# Redesigning a nanobody interface on ribosomal silencing factor RsfS

The binder covers a mostly greasy surface of its target, where a β-sheet, a helix near the C-terminus and an early loop meet, with acidic residues along one edge. The target is the ribosomal silencing factor RsfS from Gammaproteobacteria, a protein that hinders the joining of ribosomal subunits; the binder is a nanobody (VHH). Every structure and every binding outcome here is a prediction computed from modeled complexes, not a measurement.

Target sequence: MNTLNFIIEKLDDLKAMDILHLDVRGKSPITDDMVICTGTSNRHVSSMAQKLIDECKKSGIETFGEEGKATADWVVVDFGQVIVHLMQQDSREMYQLEKLWA

Starting binder sequence: EVQLQASGGGFVQPGGSLRLSCAASGSTFNLVYVGWFRQAPGKEREFVSAIFVPGGSLSYYADSVKGRFTISRDNSKNTVYLQMNSLRAEDTATYYCAPVDAGFNLDNDDYWGQGTQVTVSS

Residues are numbered sequentially along each chain. In the starting model, CDR1 residue V32 packs on target W74, L97 and L100, and its neighbor Y33 on target I30 and W101. CDR2 crosses the strands: F52 lies on target E67, W74 and V76, P54 on W74, and L58 on G65, E66, E67 and V76. The backbones of G55, G56, S57 and L58 all hydrogen-bond to target E67. Framework residues F37 and F47 rest on target P29, and Y60 on I30 and I83. In CDR3, V100 meets target P29, D101 meets L100, and A102 pairs with L100 backbone to backbone. Each design below is compared with the incumbent, the best design at that point.

## 1. N30L + G55D + A102V + F104W

This design changes one CDR1 residue, one CDR2 residue and two CDR3 residues. It is a poorer predicted binder, so the incumbent stays. G55 and A102 hold backbone hydrogen bonds to target E67 and L100, while N30 and F104 make only light contact. The variant's model gives no reliable placement, so its new contacts cannot be read. D55 would bring a negative charge close to acidic E67, a possible cost, but the four substitutions cannot be separated.

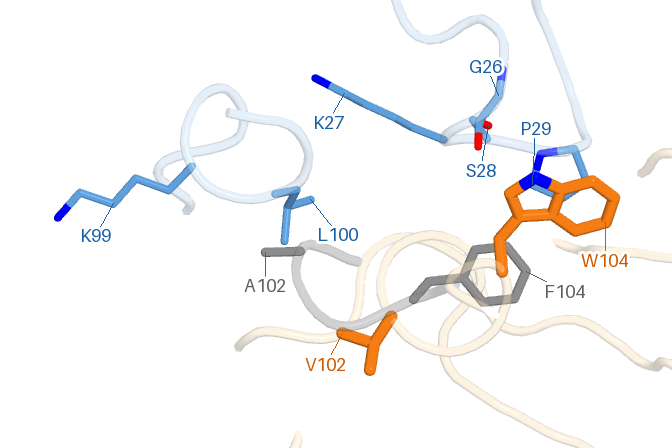
Close-up of A102V and F104W laid onto the earlier design's pose, with the old side chains gray, the new ones orange and target residues G26, K27, S28, P29, K99 and L100 blue. The close-ups each come from a single predicted structure, whose polar contacts are dashed; only those that persist from model to model count as bonds in the text.

## 2. G55P + L106Y

One substitution falls in CDR2 and the other in CDR3. Together they are computed to be unfavorable, and neither is kept. G55 offers its backbone to target E67, whereas L106 has no steady contact with the target. Proline lacks the backbone N–H of glycine, which may weaken the polar contacts here. The modeled pose is too uncertain to test that idea, or to say what Y106 does.

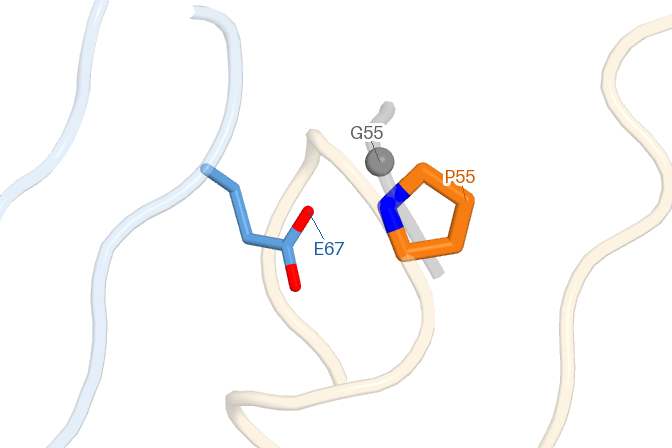
Close-up of G55P beside target residue E67.

## 3. Y33W + L58R

Here a CDR1 tyrosine becomes a larger aromatic, and a CDR2 leucine becomes a long, charged arginine. The design is expected to be a weaker binder, and the incumbent is unchanged. Y33 packs on target I30 and W101; L58 packs on G65, E66, E67 and V76. Arginine could in principle attract the two glutamates, but it gives up a purely greasy side chain beside V76, which may cost more. No dependable pose emerges to show either new contact, and the two effects remain entangled.

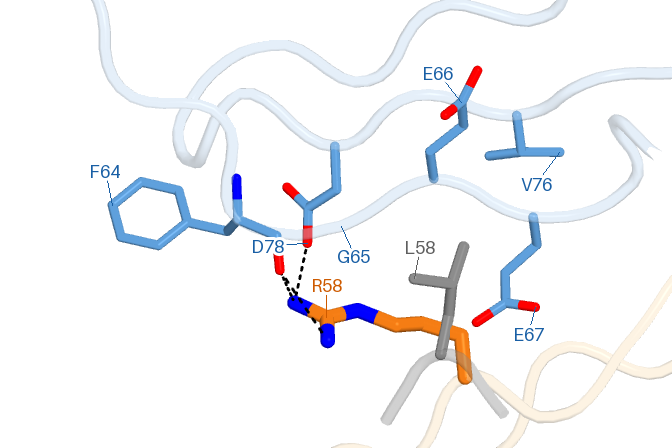
Close-up of L58R, with target residues F64, G65, E66, E67, V76 and D78.

## 4. P54R + G55P + N105H + L106Y

Two neighboring CDR2 residues and two neighboring CDR3 residues change at once. The combination is a better predicted binder, and all four substitutions are carried forward. P54 packs on target W74; R54 keeps that contact, adds Y95 and hydrogen-bonds to it. G55 gives up its backbone bond to E67, and P55 instead packs on E67, G68, W74 and V76. Neither H105 nor Y106 gains a steady target contact.

The whole pose also shifts: V32 reaches target Y95, while Y33 leaves W101. Broader packing across the strands may explain the gain. G55P + L106Y fared poorly without P54R and N105H, so the context matters, but no single substitution can take the credit.

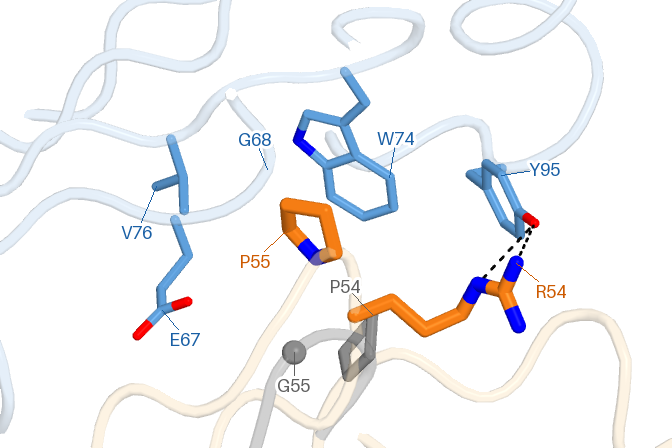
Close-up of P54R and G55P, with target residues E67, G68, W74, V76 and Y95.

## 5. Y33Q

This single CDR1 substitution replaces an aromatic ring with a smaller, uncharged polar side chain. It is computed to be unfavorable, and Y33 remains. In the shifted pose Y33 packs on target L100; Q33 only grazes I30. Nearby V32 also loses its packing on Y95 and L100, although F52 gains V76. The lost packing against the target helix is a likely reason.

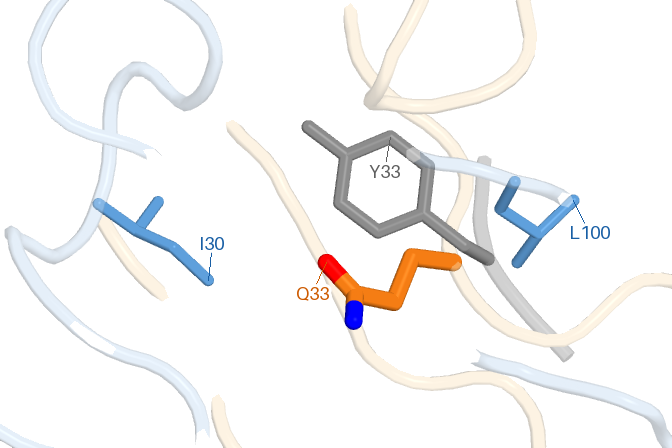
Close-up of Y33Q, with target residues I30 and L100.

## 6. G56W + F104P

A CDR2 glycine becomes the bulkiest side chain, and a CDR3 phenylalanine becomes proline. This is a much poorer predicted binder, and the incumbent holds. G56 sits lightly against target E67, and F104 packs on L100, W101 and A102. The variant yields no trustworthy placement. Tryptophan may simply be too large for the space glycine occupies, while P104 removes an aromatic ring; the design does not show which matters more.

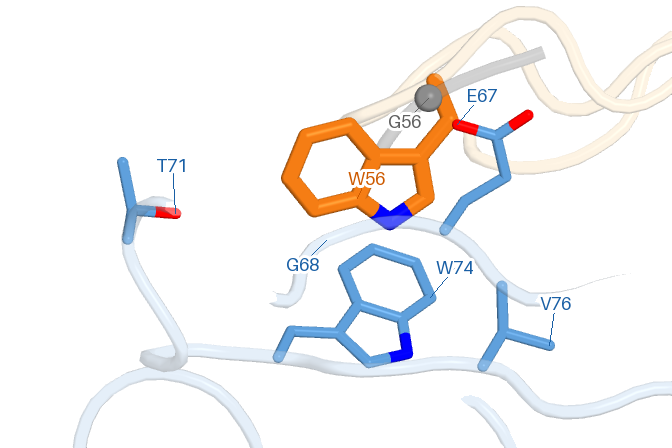
Close-up of G56W, with target residues E67, G68, T71, W74 and V76.

## 7. A50F

The substitution enlarges a small residue at the start of CDR2. It is expected to be a weaker binder and is not adopted. A50 lightly touches target I30, whereas F50 packs on it fully, and Y33 regains W101. Contacts alone would suggest an improvement, so they do not explain this result.

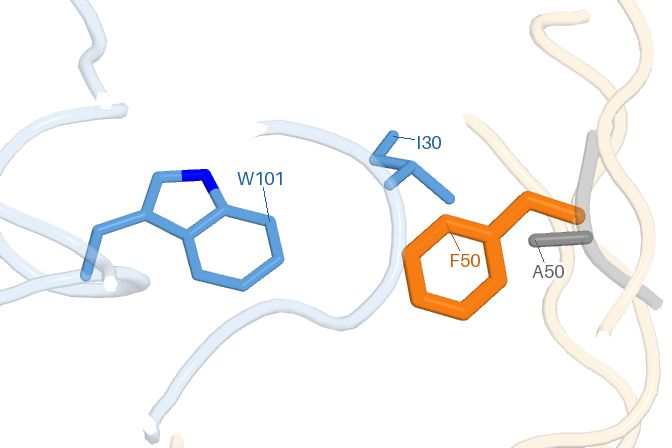
Close-up of A50F, with target residues I30 and W101.

## 8. D101Q

In CDR3, an acid gives way to a longer, neutral amide. The result is a poorer predicted binder, so D101 stays. In the incumbent, D101 hydrogen-bonds to target S28 and W101 and packs on both. Q101 keeps its packing on W101 and adds L100, but both hydrogen bonds and the contact with S28 disappear. Losing those polar contacts plausibly outweighs the added packing.

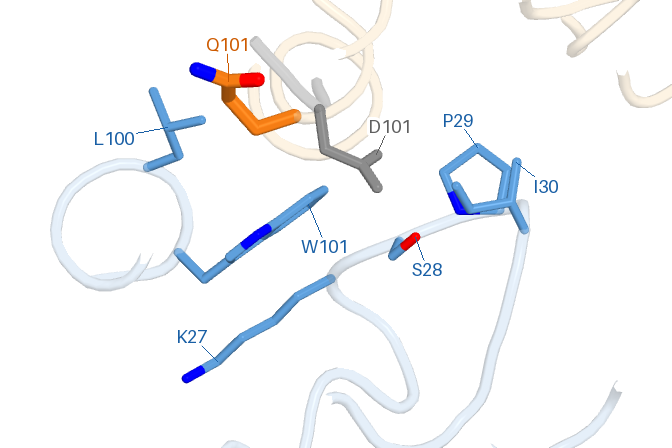
Close-up of D101Q, with target residues K27, S28, P29, I30, L100 and W101.

## 9. R54P + P55G + F104Y + Y106K

Two CDR2 positions return to their starting residues, and two CDR3 positions take new ones. The design is computed to be unfavorable, leaving the incumbent in place. P54 keeps target W74 but loses Y95 and the hydrogen bond to it. G55 recovers a backbone bond to E67 at the expense of its wider packing.

Y104 gains a hydrogen bond to K27, and its side chain also bonds to the backbone of target W101 and A102, though it leaves L100. K106 has no steady contact. The pose shifts again, and Y60 loses a hydrogen bond to D78. New polar contacts evidently do not compensate for the combined losses, but the responsible substitution is unresolved.

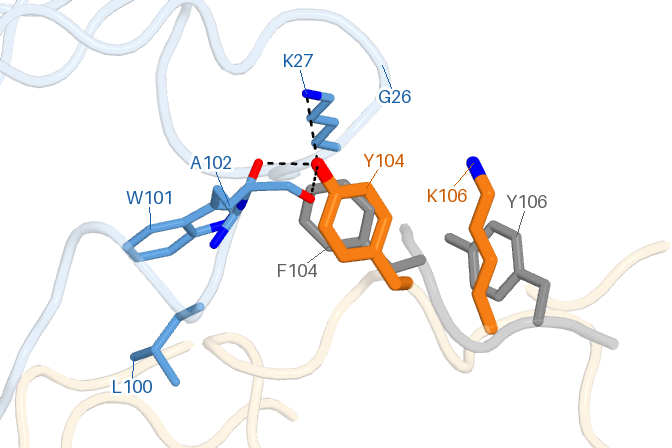
Close-up of F104Y and Y106K, with target residues G26, K27, L100, W101 and A102.

## 10. P55G + F104Y

This pair repeats two of the previous substitutions while retaining R54 and Y106. It, too, is a poorer predicted binder, and P55 and F104 remain. P55 packs on target E67, G68, W74 and V76; G55 barely meets E67. F104 packs on L100, W101 and A102, while Y104 only skims K27 and A102. F52 picks up E67, W74 and V76 but leaves I30, and V32 leaves Y95. Reduced packing at both altered positions fits the result without separating their effects.

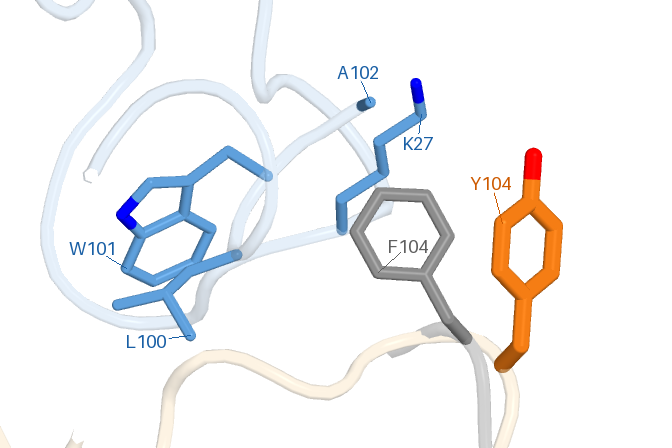
Close-up of F104Y, with target residues K27, L100, W101 and A102.

## 11. Y33E + D101Y

A CDR1 aromatic becomes an acid while a CDR3 acid becomes an aromatic. The pair is computed to be favorable, and both substitutions join the incumbent. Y33 packs on target L100; E33 has only slight contact with I30 and W101. D101 gives up its hydrogen bonds to S28 and W101, and Y101 packs on L100 and W101 instead. V100 gains P29, although V32 loses Y95 and L100.

The tyrosine's aromatic packing on W101 may help, but the pair does not show how much each change contributes. The contacts give no clear reason for E33 to be useful.

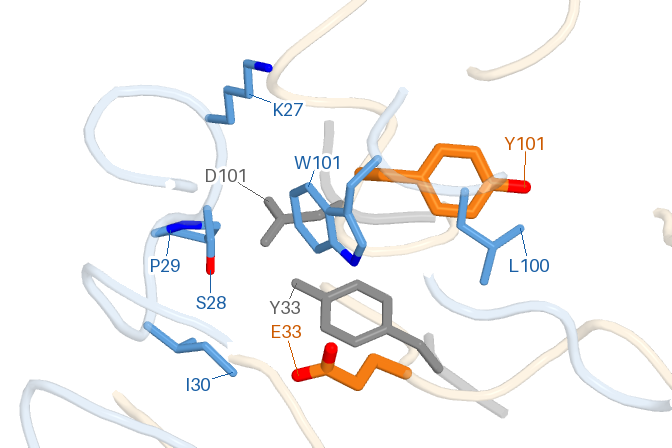
Close-up of Y33E and D101Y, with target residues K27, S28, P29, I30, L100 and W101.

## 12. S57P

This single CDR2 substitution exchanges a small polar residue for a rigid, greasier one. It is expected to be a stronger binder, and P57 is carried forward. S57 only brushes target E67, whereas P57 packs on it. R54 also regains its hydrogen bond to Y95. The firmer packing is a reasonable explanation, and here the gain belongs to one substitution.

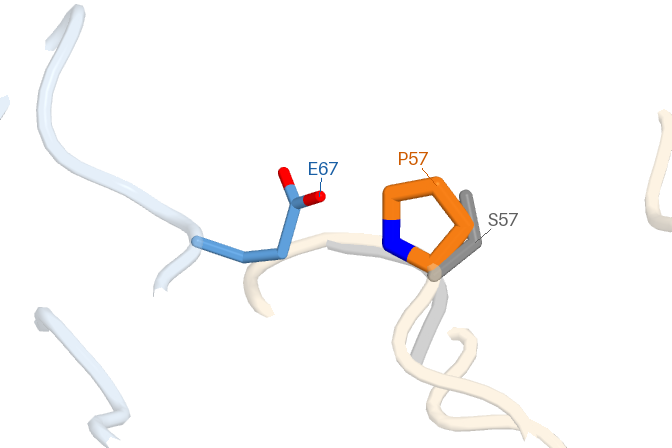
Close-up of S57P beside target residue E67.

## 13. G56H

Between P55 and P57, the CDR2 glycine becomes histidine. The change is computed to be highly unfavorable, so G56 stays. Glycine lies lightly against target E67, and the histidine variant has no dependable pose to compare. As with tryptophan at this position, the likely problem is size: a side chain may not fit where glycine does.

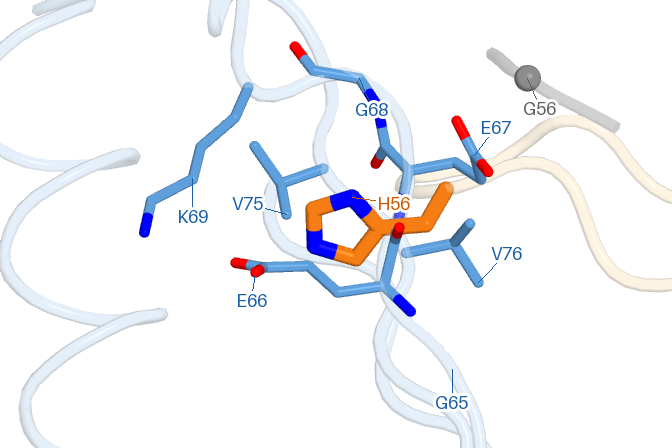
Close-up of G56H laid onto the earlier design's pose, with target residues G65, E66, E67, G68, K69, V75 and V76.

## 14. V100P + Y101P

Two adjacent CDR3 residues both become proline. The design is a better predicted binder, and both prolines enter the incumbent. V100 packs on target P29 and W101; P100 trades P29 for L100 and keeps W101. Y101 packs on L100 and W101, while P101 retains only W101. F52 gains V76 and loses H85. With contacts exchanged rather than clearly added, a stiffer loop is one possible reason, though the two prolines are not tested apart.

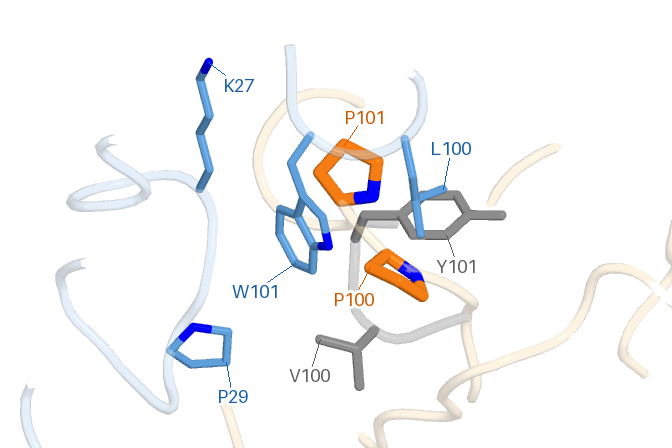
Close-up of V100P and Y101P, with target residues K27, P29, L100 and W101.

## 15. P57D + L58G + P100Y + F104L

Two substitutions lie in CDR2 and two in CDR3. Together they make a much poorer predicted binder, and none is retained. P57 packs on target E67; L58 on G65, E67 and V76; P100 on L100 and W101; and F104 on K27. No credible pose shows what replaces these contacts. An acid at 57 would face acidic E67, and glycine at 58 removes a greasy side chain, so either could contribute, but the blame cannot be divided.

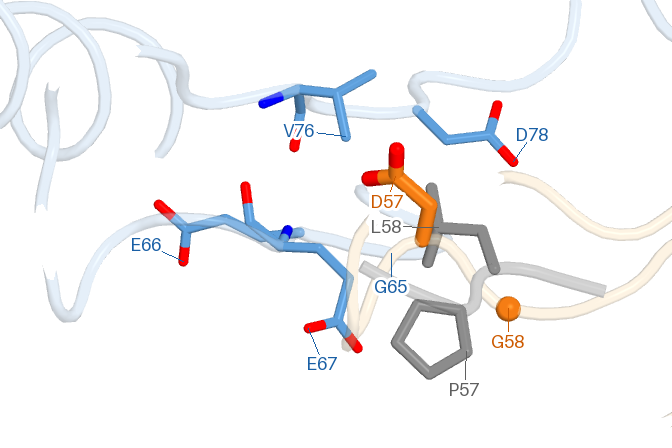
Close-up of P57D and L58G laid onto the earlier design's pose, with target residues G65, E66, E67, V76 and D78.

## 16. F29S + E33Y

Both substitutions are in CDR1: one removes an aromatic ring, and the other restores the starting tyrosine. The pair is expected to be a far weaker binder, so F29 and E33 remain. F29 barely meets target Y95, and S29 makes similarly light contact with M94 and Y95. E33 sits lightly by I30 and W101, while Y33 packs on both. However, P101 loses W101 and F52 loses V76. The lost packing may offset what tyrosine gains, but this pair alone cannot assign the effect.

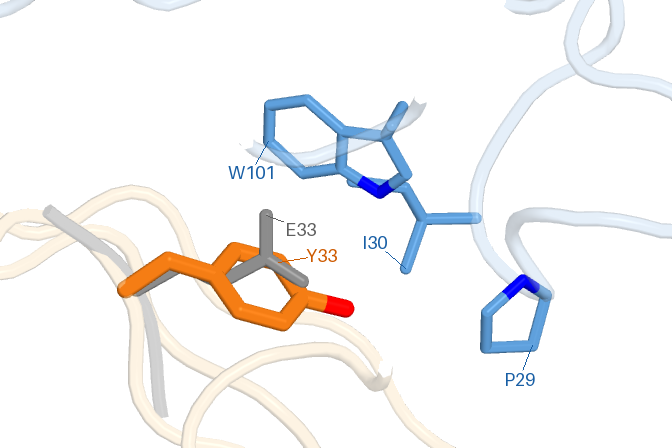
Close-up of E33Y, with target residues P29, I30 and W101.

## 17. V32Y + R54V + P101V + F104W

This design alters CDR1, CDR2 and two CDR3 positions. It is computed to be neutral, about level with the incumbent, which is kept. V32 packs on target W74, Y95 and L97; Y32 keeps these, adds L100 and hydrogen-bonds to W101. R54 packs on W74 and Y95 and hydrogen-bonds to Y95, whereas V54 retains only W74. V101 and W104 preserve the main contacts of P101 and F104, with W101 and K27 respectively. Gains at 32 may balance losses at 54, though opposing effects elsewhere could be hidden.

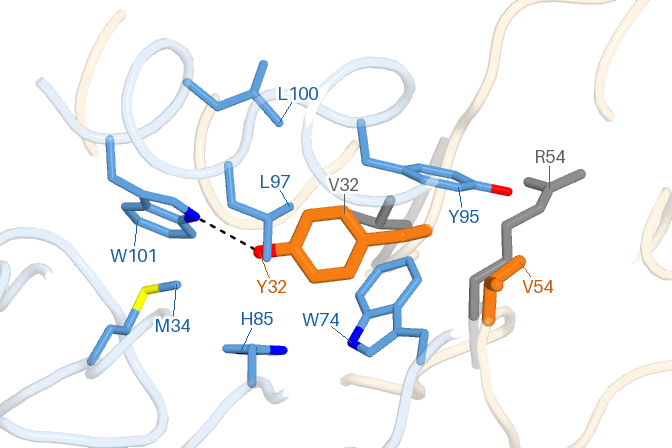
Close-up of V32Y and R54V, with target residues M34, W74, H85, Y95, L97, L100 and W101.

## 18. E33Y

Here the CDR1 acid alone returns to tyrosine. The substitution is computed to be highly unfavorable, and E33 is kept. Y33 packs on target I30 and W101, which E33 touches only lightly, and V32 gains L100. In exchange, P101 loses W101 and F52 loses V76. The tyrosine's bulk may disturb these neighbors. This single change shows that E33 matters in the current background, even though its own contacts are slight.

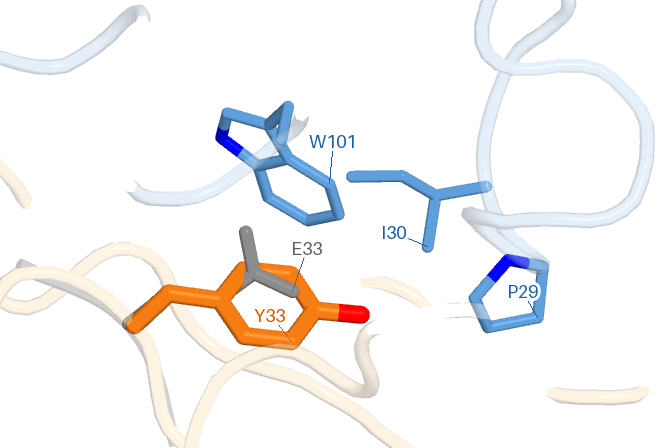
Close-up of E33Y, with target residues P29, I30 and W101.

## 19. V32T + E33Y

Two neighboring CDR1 residues change, valine to a more polar side chain and glutamate to tyrosine. The pair is a much poorer predicted binder, and the incumbent stands. T32 holds the same target contacts as V32: W74, Y95 and L97. Y33 again packs on I30 and W101, while P57 loses E67, P101 loses W101 and F52 loses V76. Since E33Y is strongly unfavorable by itself, V32T cannot be judged from this result.

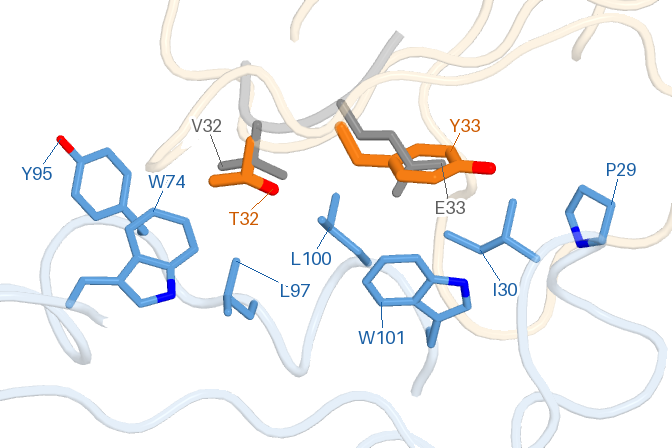
Close-up of V32T and E33Y, with target residues I30, P29, W74, Y95, L97, L100 and W101.

## Overall best design

The best design is the one reached with V100P + Y101P. Relative to the start it carries Y33E, P54R, G55P, S57P, V100P, D101P, N105H and L106Y, and it is a far better predicted binder.

Final binder sequence: EVQLQASGGGFVQPGGSLRLSCAASGSTFNLVEVGWFRQAPGKEREFVSAIFVRPGPLSYYADSVKGRFTISRDNSKNTVYLQMNSLRAEDTATYYCAPPPAGFHYDNDDYWGQGTQVTVSS

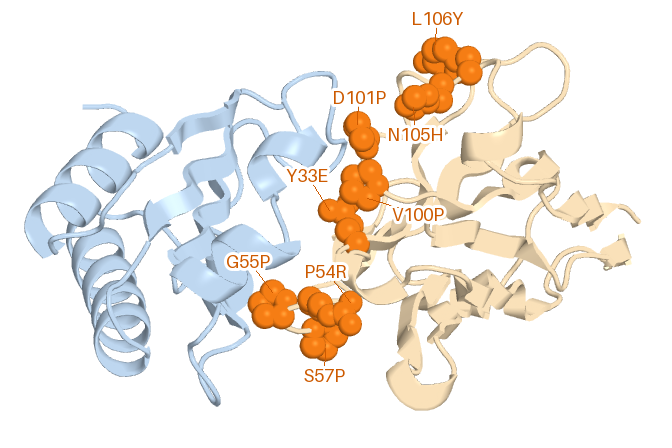
The whole final complex, with the target pale blue, the binder pale orange and the side chains that differ from the start shown as orange spheres.

## What this target wants from a binder

The predictions favor a compact, largely greasy CDR2 over the target's strands. L58 packs beside V76, and both designs that replace it do worse, though always alongside other changes. Proline at 57 is the clearest gain, packing on target E67. Proline at 55 works alongside R54, but its benefit is not isolated. Position 56 should remain glycine: histidine alone is strongly unfavorable, and tryptophan fails in combination.

At 54, arginine can pack on target W74 and hydrogen-bond to Y95, yet valine appears in a neutral combination, so arginine is useful rather than proven essential. V32 offers a greasy contact with W74, Y95 and L97; tyrosine may also be tolerated there.

Near target W101, the predictions favor prolines at 100 and 101, tested only as a pair. Glutamate at 33 is strongly preferred to tyrosine in the later background, for reasons the contacts leave open. An aromatic residue at 104 seems sensible, but no substitution there was tested alone.

The main things to avoid are bulk at 56 and at 50, where phenylalanine is unfavorable despite better packing. An added acid facing target E67 is also a doubtful choice, since both designs that include one do worse, though neither isolates it. More contact is not automatically better: a new side chain must also leave its neighbors well placed.